# A nanobody against a Sphingobacterium inclusion body protein

The surface this nanobody covers on its target, an inclusion body protein from Sphingobacterium, runs from a group of strands across a proline-rich loop to a short helix. It is largely nonpolar, interrupted by threonines, aspartates and exposed backbone.

Target sequence: MTKFLMPITPILRLGFRQVKSDRMTPTNVALRQNIDKAVIGTYPNFELDYSKIEISSGSFIGGGATGISASLGLLSINWDVTLNTLYQSKADDQVIILLYQPTANEFMTAPTPPMRADGAIDITIPDHLLGAKGHVWIFFADRKGSKVSGSTYLGEVDLL

Starting binder: EVQLLESGGGEVQPGGSLRLSCAASGFTFSTNNMSWYRQAPGKQREWVSVINRNGRTFYAESVKGRFTISRDNAKNTLYLQMSSLRAEDTAVYYCAKGDYSSWEKSKAYWGQGTLVTVKP

The two are predicted to dock like this:
């Protein structure tokens, strides 16, 4: 678990920002919450269940129905742009997307996140990852980064 | 190379109207979400409006009902029709887009801006 979470510390700082703890960093909160949920097997044969990994925790509204596909060297991701005034979601909320490729042990995210109102992106798959499988997560934050949604695992995708 | 060139700014009296334009080049305009931002002197740049590739439009609460974003994909041009202008609308207005053609190099592109001044 630590080997997965440490490389993405900047994302976890945002994603676990709403979880208050006087004694723990956002990364340590993420580690505690994910050990029990996402580590499977028994010593010495521990594995990660990527479908149970959470990269954020919060009460903000997410993207509703989401989709993912890969084709022709592009990873395509879409989400629901509907705003919900009860949760104060905004058109310019940040959409945080993480790609992880286990064989290469590489993490990808966009330094400038798309907006909620964008509704979809197409992003180029690096040539050296083509033909492999990747794992993708999405979560939403307000413009200031003070509120975050829980993360959604979009599944394993063939990076074609 | 991506270029975004704003025009149409100027001086106007309160209650007046202006139409801003943004000429875009160096990318496929019709498949890109396009935005307007503004920055008043001494303040942070703030989002004003967006039109996504499917033509859906969204507005900041401060401009809703007064501003209309539109696009002409044949002319590669983004528009902002501003009406019922107020003193607080005085700012430099920027055309913007995101670029997601690369994970590590994803960024926003900005025009140089056009000044809108609403006289007292």
């Amino acid at each position: 678990m630590t080997k997965f979470l440490m490389p993405i510390t900047p994302i976890l700082r945002l994603g676990f920002r709403q979880v208050k703890s006087d004694r723990m960093t956002p990364t340590n909160v993420a580690l505690r919450q994910n050990i029990d949920k996402a580590v499977i097997g028994t010593y010495p044969n521990f594995e990660l269940d990527y479908s149970k990994i959470e990269i954020s925790s919060g009460s903000f509204i997410g993207g509703g129905a989401t989709g993912i596909s890969a084709s022709l060297g592009l990873l395509s991701i879409n989400w629901d742009v509907t705003l919900n005034t009860l949760y104060q979601s905004k058109a310019d909320d940040q959409v945080i997307i993480l790609l992880y490729q286990p064989t290469a042990n590489e993490f990808m995210t966009a330094p400038t996140p798309p907006m909620r109102a964008d509704g979809a992106i197409d992003i180029t798959i690096p040539d050296h990852l083509l033909g492999a499988k990747g794992h993708v997560w999405i979560f939403f934050a307000d413009r200031k980064g003070s509120k975050v949604s829980g993360s959604t695992y979009l599944g394993e995708v063939d990076l074609l | 190379e991506v270029q975004l060139l704003e025009s149409g700014g100027g001086e106007v009296q309160p209650g007046g109207s202006l139409r801003l334009s943004c000429a875009a080049s160096g990318f496929t305009f019709s498949t890109n979400n396009m935005s307007w931002y503004r920055q008043a002197p001494g303040k942070q740049r703030e989002w004003v409006s967006v039109i996504n590739r499917n033509g859906r439009t969204f507005y900041a609460e401060s401009v809703k009902g007064r501003f209309t974003i539109s696009r002409d994909n044949a002319k590669n041009t983004l528009y902002l029709q501003m009406s019922s202008l107020r003193a607080e609308d005085t700012a430099v207005y920027y055309c913007a887009k995101g670029d997601y053609s690369s994970w590590e190099k994803s960024k926003a592109y900005w025009g140089q801006g056009t000044l809108v001044t609403v006289k007292p």

Every structure and outcome here is predicted, and none comes from a measurement. Numbering is sequential along each chain rather than by an antibody scheme, and residues belong to the binder unless marked as the target's. Each candidate is built on and compared with the incumbent, the best design so far.

## The CDR3 tryptophan and the surrounding loops

Predicted binding after W103M is far worse than the starting design's. In CDR3, the third binding loop, W103 lies against target L75, I97, L99, M108, T109, I123 and P126 and hydrogen-bonds to the backbone of target T124. The methionine variant cannot be placed reliably on the target, plausibly because a thin, flexible chain replaces neither the broad ring nor its hydrogen-bond donor.

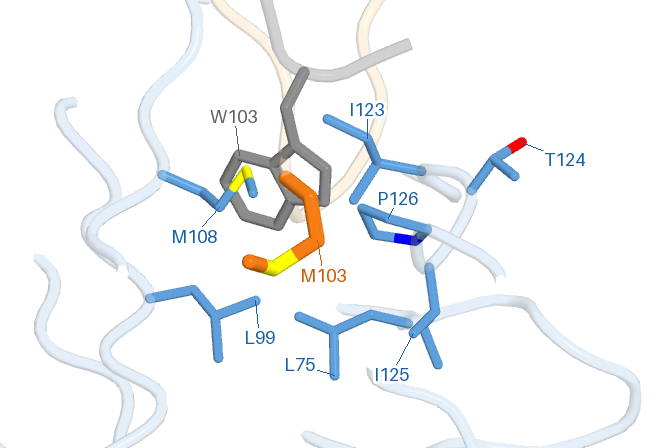
W103M overlaid on the incumbent's pose, with the old side chain gray, the new one orange and target residues including L75, L99 and I123 blue. Each close-up shows one of several predicted models, with close polar atoms joined by dashes; the text follows the consensus of the predictions, so the two can differ.

Introduced into CDR2, R53Y is predicted to impair binding severely. R53 forms a salt bridge with target D122 and a hydrogen bond to the backbone of target A120. With tyrosine no convincing arrangement emerges, suggesting that a neutral ring is a poor substitute for that positive charge.

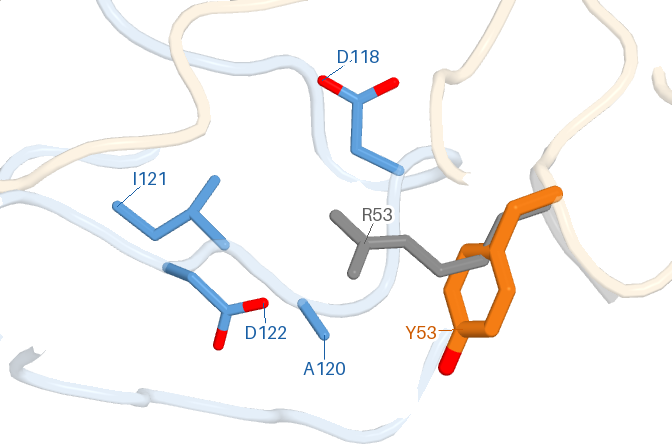
R53Y overlaid on the incumbent's pose, near target A120 and D122.

If the binder takes K107Y, the complex is expected to form much less readily. K107 in CDR3 only grazes target T112, yet the variant has no dependable binding geometry. So small a contact does not explain the loss.

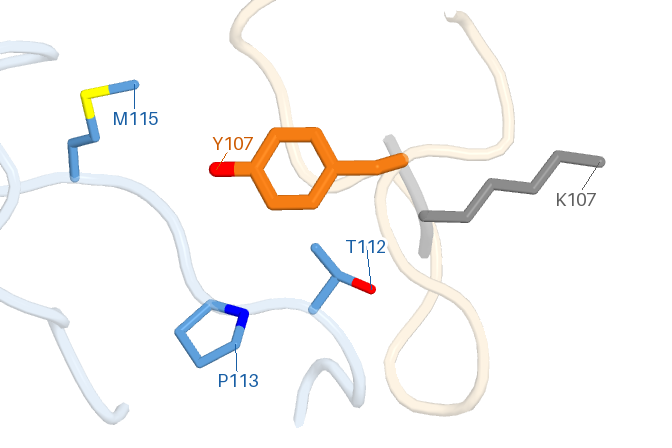
K107Y overlaid on the incumbent's pose, beside target T112, P113 and M115.

In CDR1, N33H seems to hurt predicted binding. N33 rests against target D118 and hydrogen-bonds to its backbone. The bulkier histidine may not fit there, although the variant's placement is too uncertain to tell.

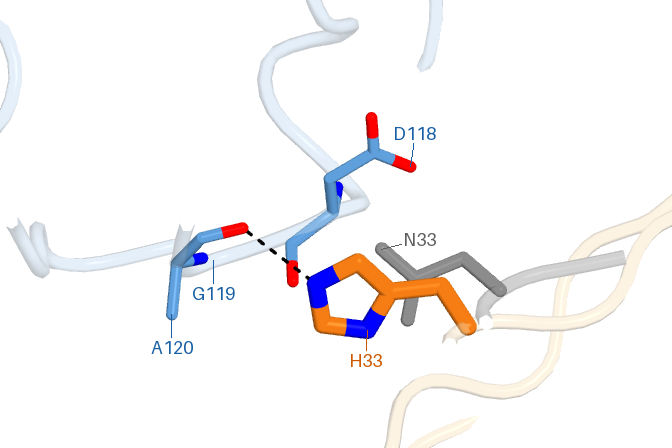
N33H with target D118, G119 and A120.

With Y100H, W103F and S106P together, modelled binding worsens sharply. In the incumbent, Y100 meets target A110, P114, I121 and I123, and both Y100 and S106 hydrogen-bond to target T112. The candidate, which finds no clear seat, shrinks two rings and removes the NH groups of the indole and of the backbone at 106. Any of these changes could be responsible.

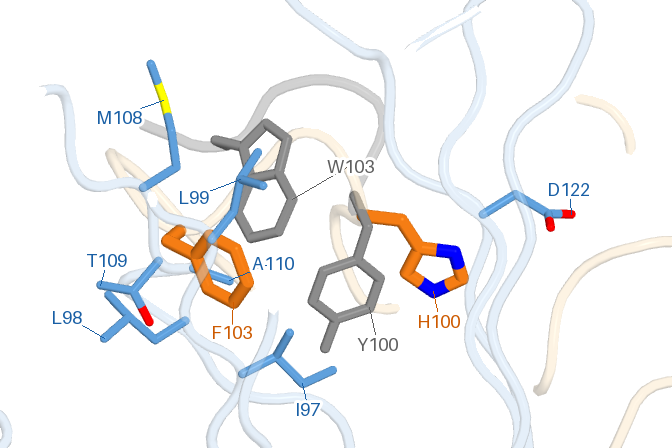
W103F and Y100H overlaid on the incumbent's pose, with target residues including L99, M108 and A110.

All told, the variant combining R56N, E104P and A108I is predicted to bind more weakly. Position 56 loosens its contact with target V81, P104 skims target M108, T109 and P111 where glutamate brushed only the last, and I108 presses on target T112 more than alanine does. Despite small gains at S101 and W103, Y100 loses target A110 and its bond to target T112, and W103 loses target L75. CDR3 may have shifted, but no single substitution can be blamed. The starting design remains the incumbent.

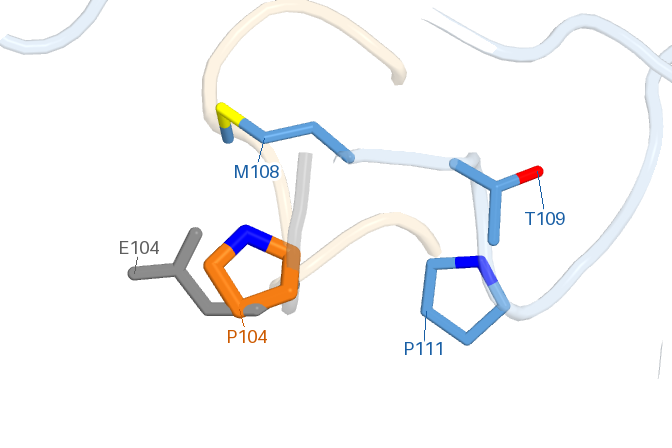
E104P beside target M108, T109 and P111.

## CDR2 and the target's proline-rich loop

Computed binding after V50I is better than the incumbent's. This CDR2 valine touches target M115, whereas isoleucine lies against target A117 and D118, and N52 gives up its packing on that aspartate. One extra carbon apparently improves the fit to the short helix. V50I is carried forward.

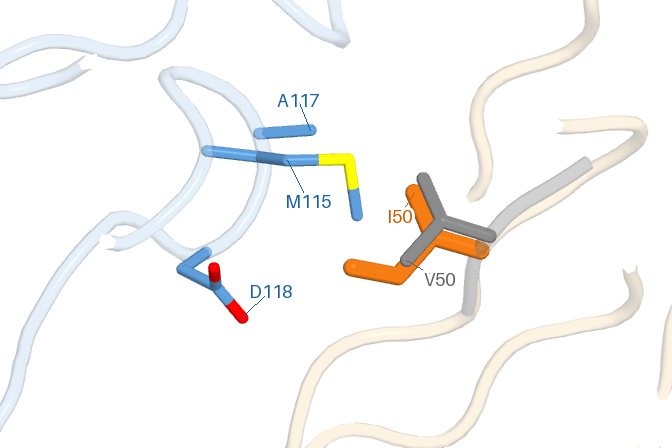
V50I with target M115, A117 and D118.

Placed in this new incumbent, S106F greatly impairs predicted binding. S106 sits against target A110 and makes two hydrogen bonds with target T112. Phenylalanine removes the hydroxyl and probably crowds the site, and the variant has no well-defined position on the target.

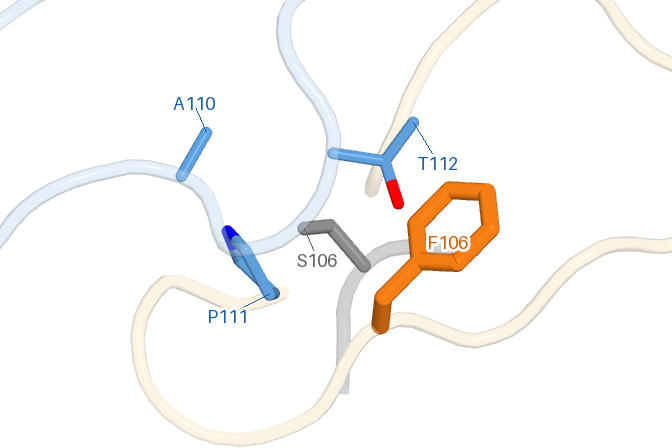
S106F beside target A110, P111 and T112.

If the binder undergoes Y100K, the complex is predicted to form far less readily. Y100 now covers target A110, P113, P114, I121 and I123 and bonds to the backbone of target P113. Lysine yields no trustworthy complex, consistent with the cost of putting a charge where a ring covered prolines and isoleucines.

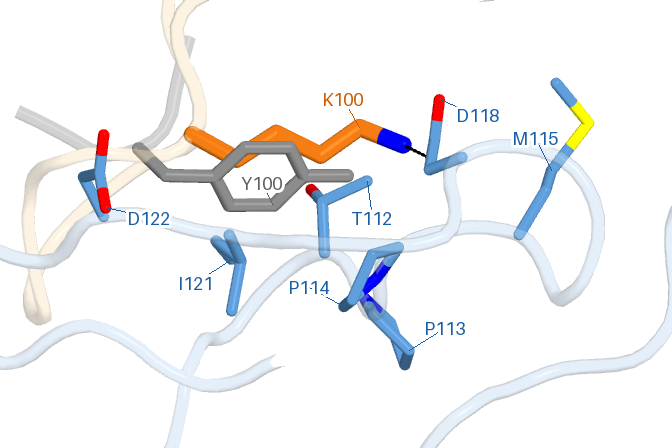
Y100K among target residues including P113, P114 and I121.

Back in CDR2, R56H seems to hurt modelled binding. Arginine lies against target V81, which histidine only brushes. That looser contact may account for the decline, which comes despite a new hydrogen bond from N33 to the backbone of target A120.

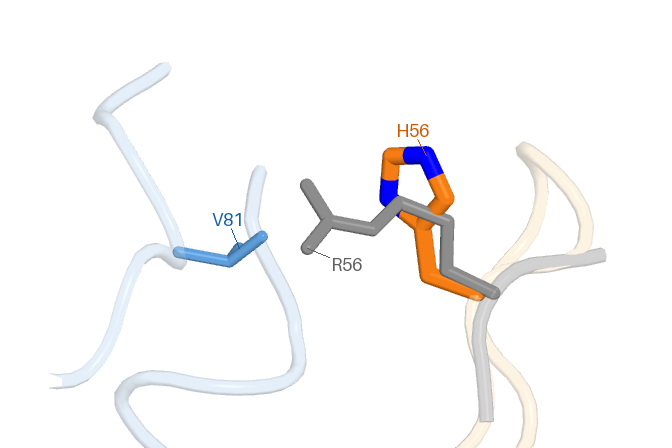
R56H next to target V81.

## Around target D118 and D122

With N33S, G98K and A108T together, predicted binding improves. S33 keeps a hydrogen bond to target D118 but sheds asparagine's packing and backbone bond there. In CDR3, K98 lightly reaches target T112 and M115 where glycine had no lasting contact, while position 108 has none before or after. Elsewhere N52, R53 and S106 gain packing on target D118, A120 and T112 respectively, as W47 and Y100 lose some. The credit belongs to the set, and all three substitutions are kept.

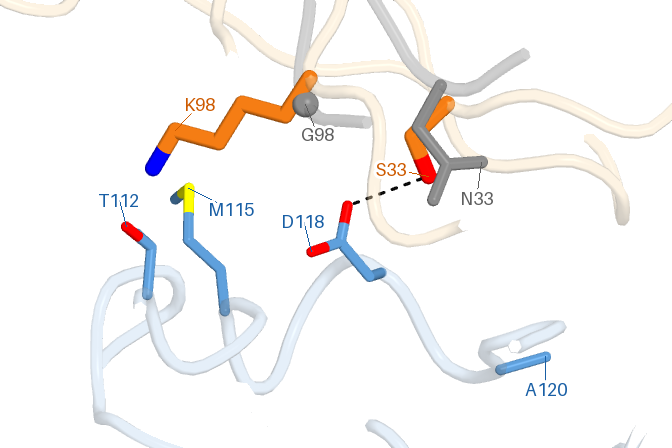
N33S and G98K with target T112, M115, D118 and A120.

Overall, the S33K variant is expected to bind much more weakly. It replaces the serine that bonds to target D118 and cannot be positioned with confidence. Lysine might seem a natural partner for aspartate, but this result and the earlier histidine suggest that space matters more than charge here.

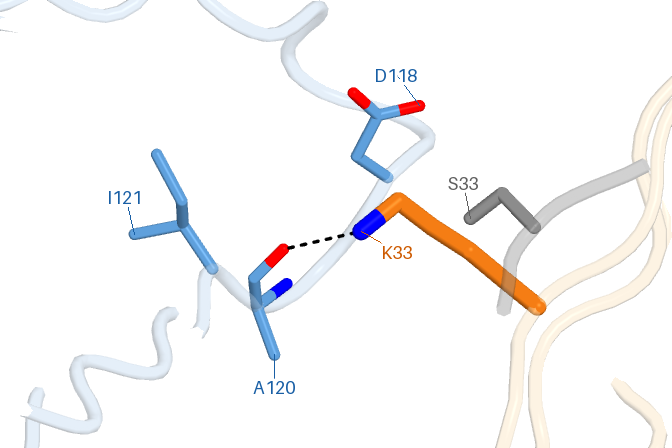
S33K near target D118, A120 and I121.

Modelled binding after N52I falls far below the incumbent's. N52 in CDR2 hydrogen-bonds to the backbone of target A117 and nestles against target D118. The variant's pose is unresolved, perhaps because isoleucine, though similar in size, branches near the backbone and has no polar group.

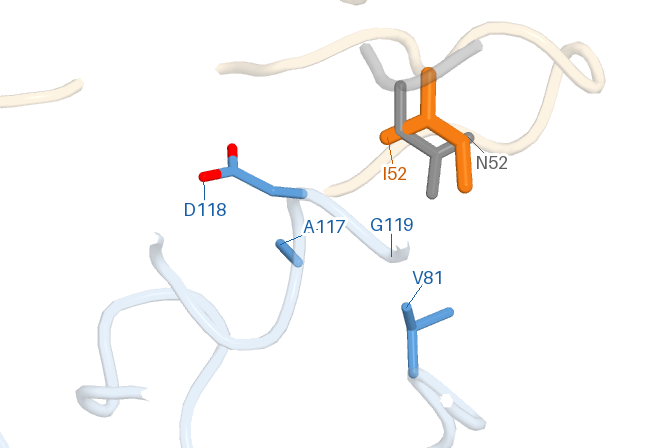
N52I with target V81, A117, D118 and G119.

Introducing R53E is predicted to impair binding heavily. Arginine packs against target A120 and pairs with target D122, whereas glutamate holds no stable contact, and gains at W47, Y100 and S106 do not compensate. As with tyrosine, the missing salt bridge is the likely cause, here possibly compounded by repulsion.

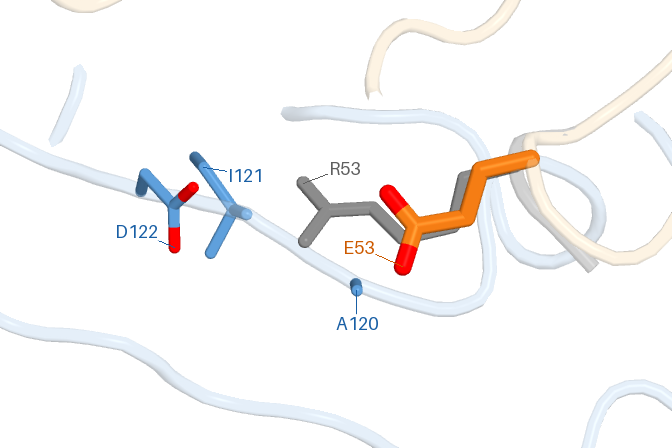
R53E beside target A120, I121 and D122.

## Target V81 and the CDR3 tyrosine

If the binder takes R56D, the complex is expected to form more readily. Aspartate rests against target V81 just as arginine does, so the contacts do not explain the gain. It does preserve a contact that fades in the histidine and asparagine candidates, and evidently this position needs no positive charge. R56D joins the incumbent.

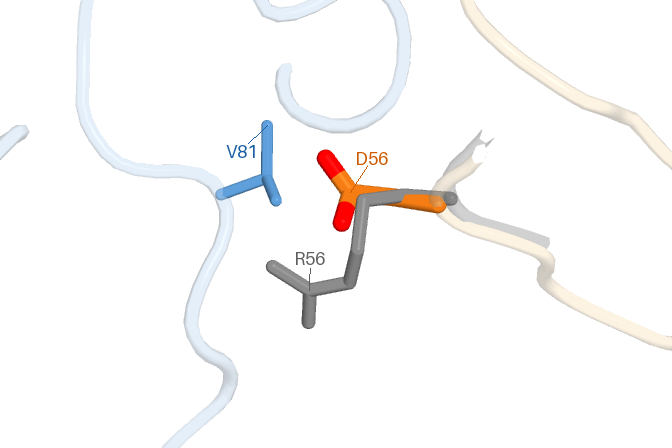
R56D next to target V81.

In CDR3, Y100P appears to hurt predicted binding badly. Tyrosine covers target P114 and I121 in this incumbent, while proline merely grazes target D122. It probably leaves that nonpolar patch uncovered and may also constrain the loop.

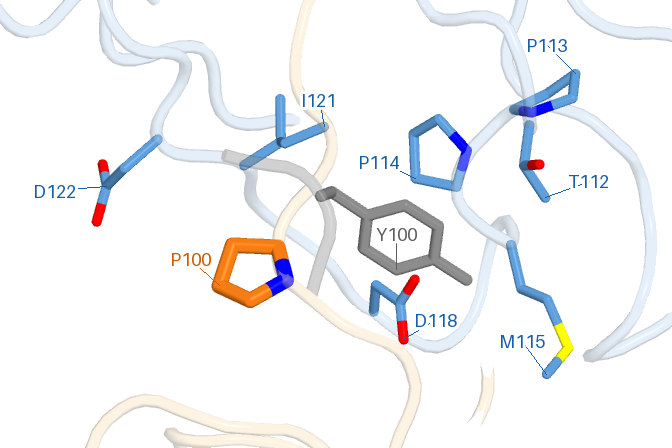
Y100P among target residues including P114, I121 and D122.

With N52V, Y100F and S106T together, computed binding worsens greatly, and no reliable pose remains. Valine removes the amide that bonds to target A117, phenylalanine drops the hydroxyl from the ring over target P114 and I121, and threonine adds a methyl beside the bond to target T112. The N52I result makes valine a suspect, but the three effects cannot be separated.

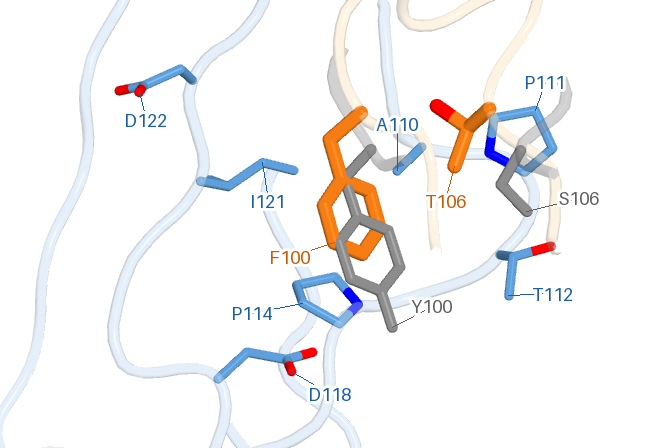
Y100F and S106T with target residues including T112, P114 and I121.

## The interface as a whole

The best design carries N33S, V50I, R56D, G98K and A108T. It is predicted to bind far better than the start, with moderate confidence in the modelled interface.

Final binder: EVQLLESGGGEVQPGGSLRLSCAASGFTFSTNSMSWYRQAPGKQREWVSIINRNGDTFYAESVKGRFTISRDNAKNTLYLQMSSLRAEDTAVYYCAKKDYSSWEKSKTYWGQGTLVTVKP

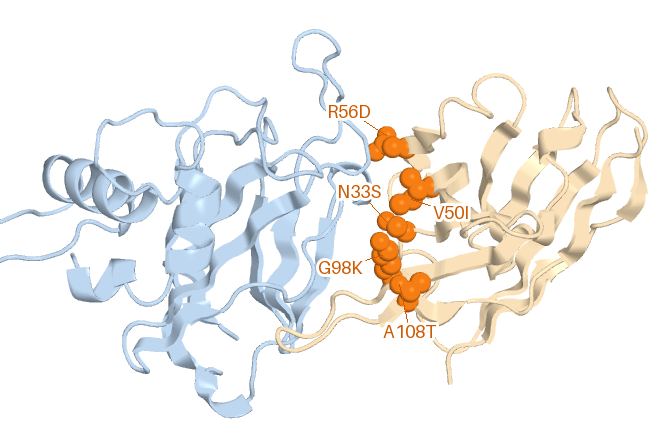
The final complex, with the target pale blue, the binder pale orange and side chains that differ from the start as orange spheres.

The predictions favor two large aromatic residues in CDR3: W103 across the target's nonpolar strands, and Y100 over target P114 and I121. Beside them, the small S101 and S106 supply hydrogen bonds to target T124 and T112. In CDR2 they favor an amide at 52 for the backbone of target A117 and arginine at 53 opposite target D122. F58 covers target V81, L83, A91 and A117, though no candidate tests it.

Around this core, the preferred residues are aspartate at 56 and isoleucine at 50, although I50 is not among the final model's main contacts. Serine at 33 is supported only in company with K98 and T108. The predictions argue against bulk at 33 or 106, tyrosine at 107, histidine at 56, a branched nonpolar residue at 52, loss of the positive charge at 53, and loss of the aromatic ring at 100 or 103.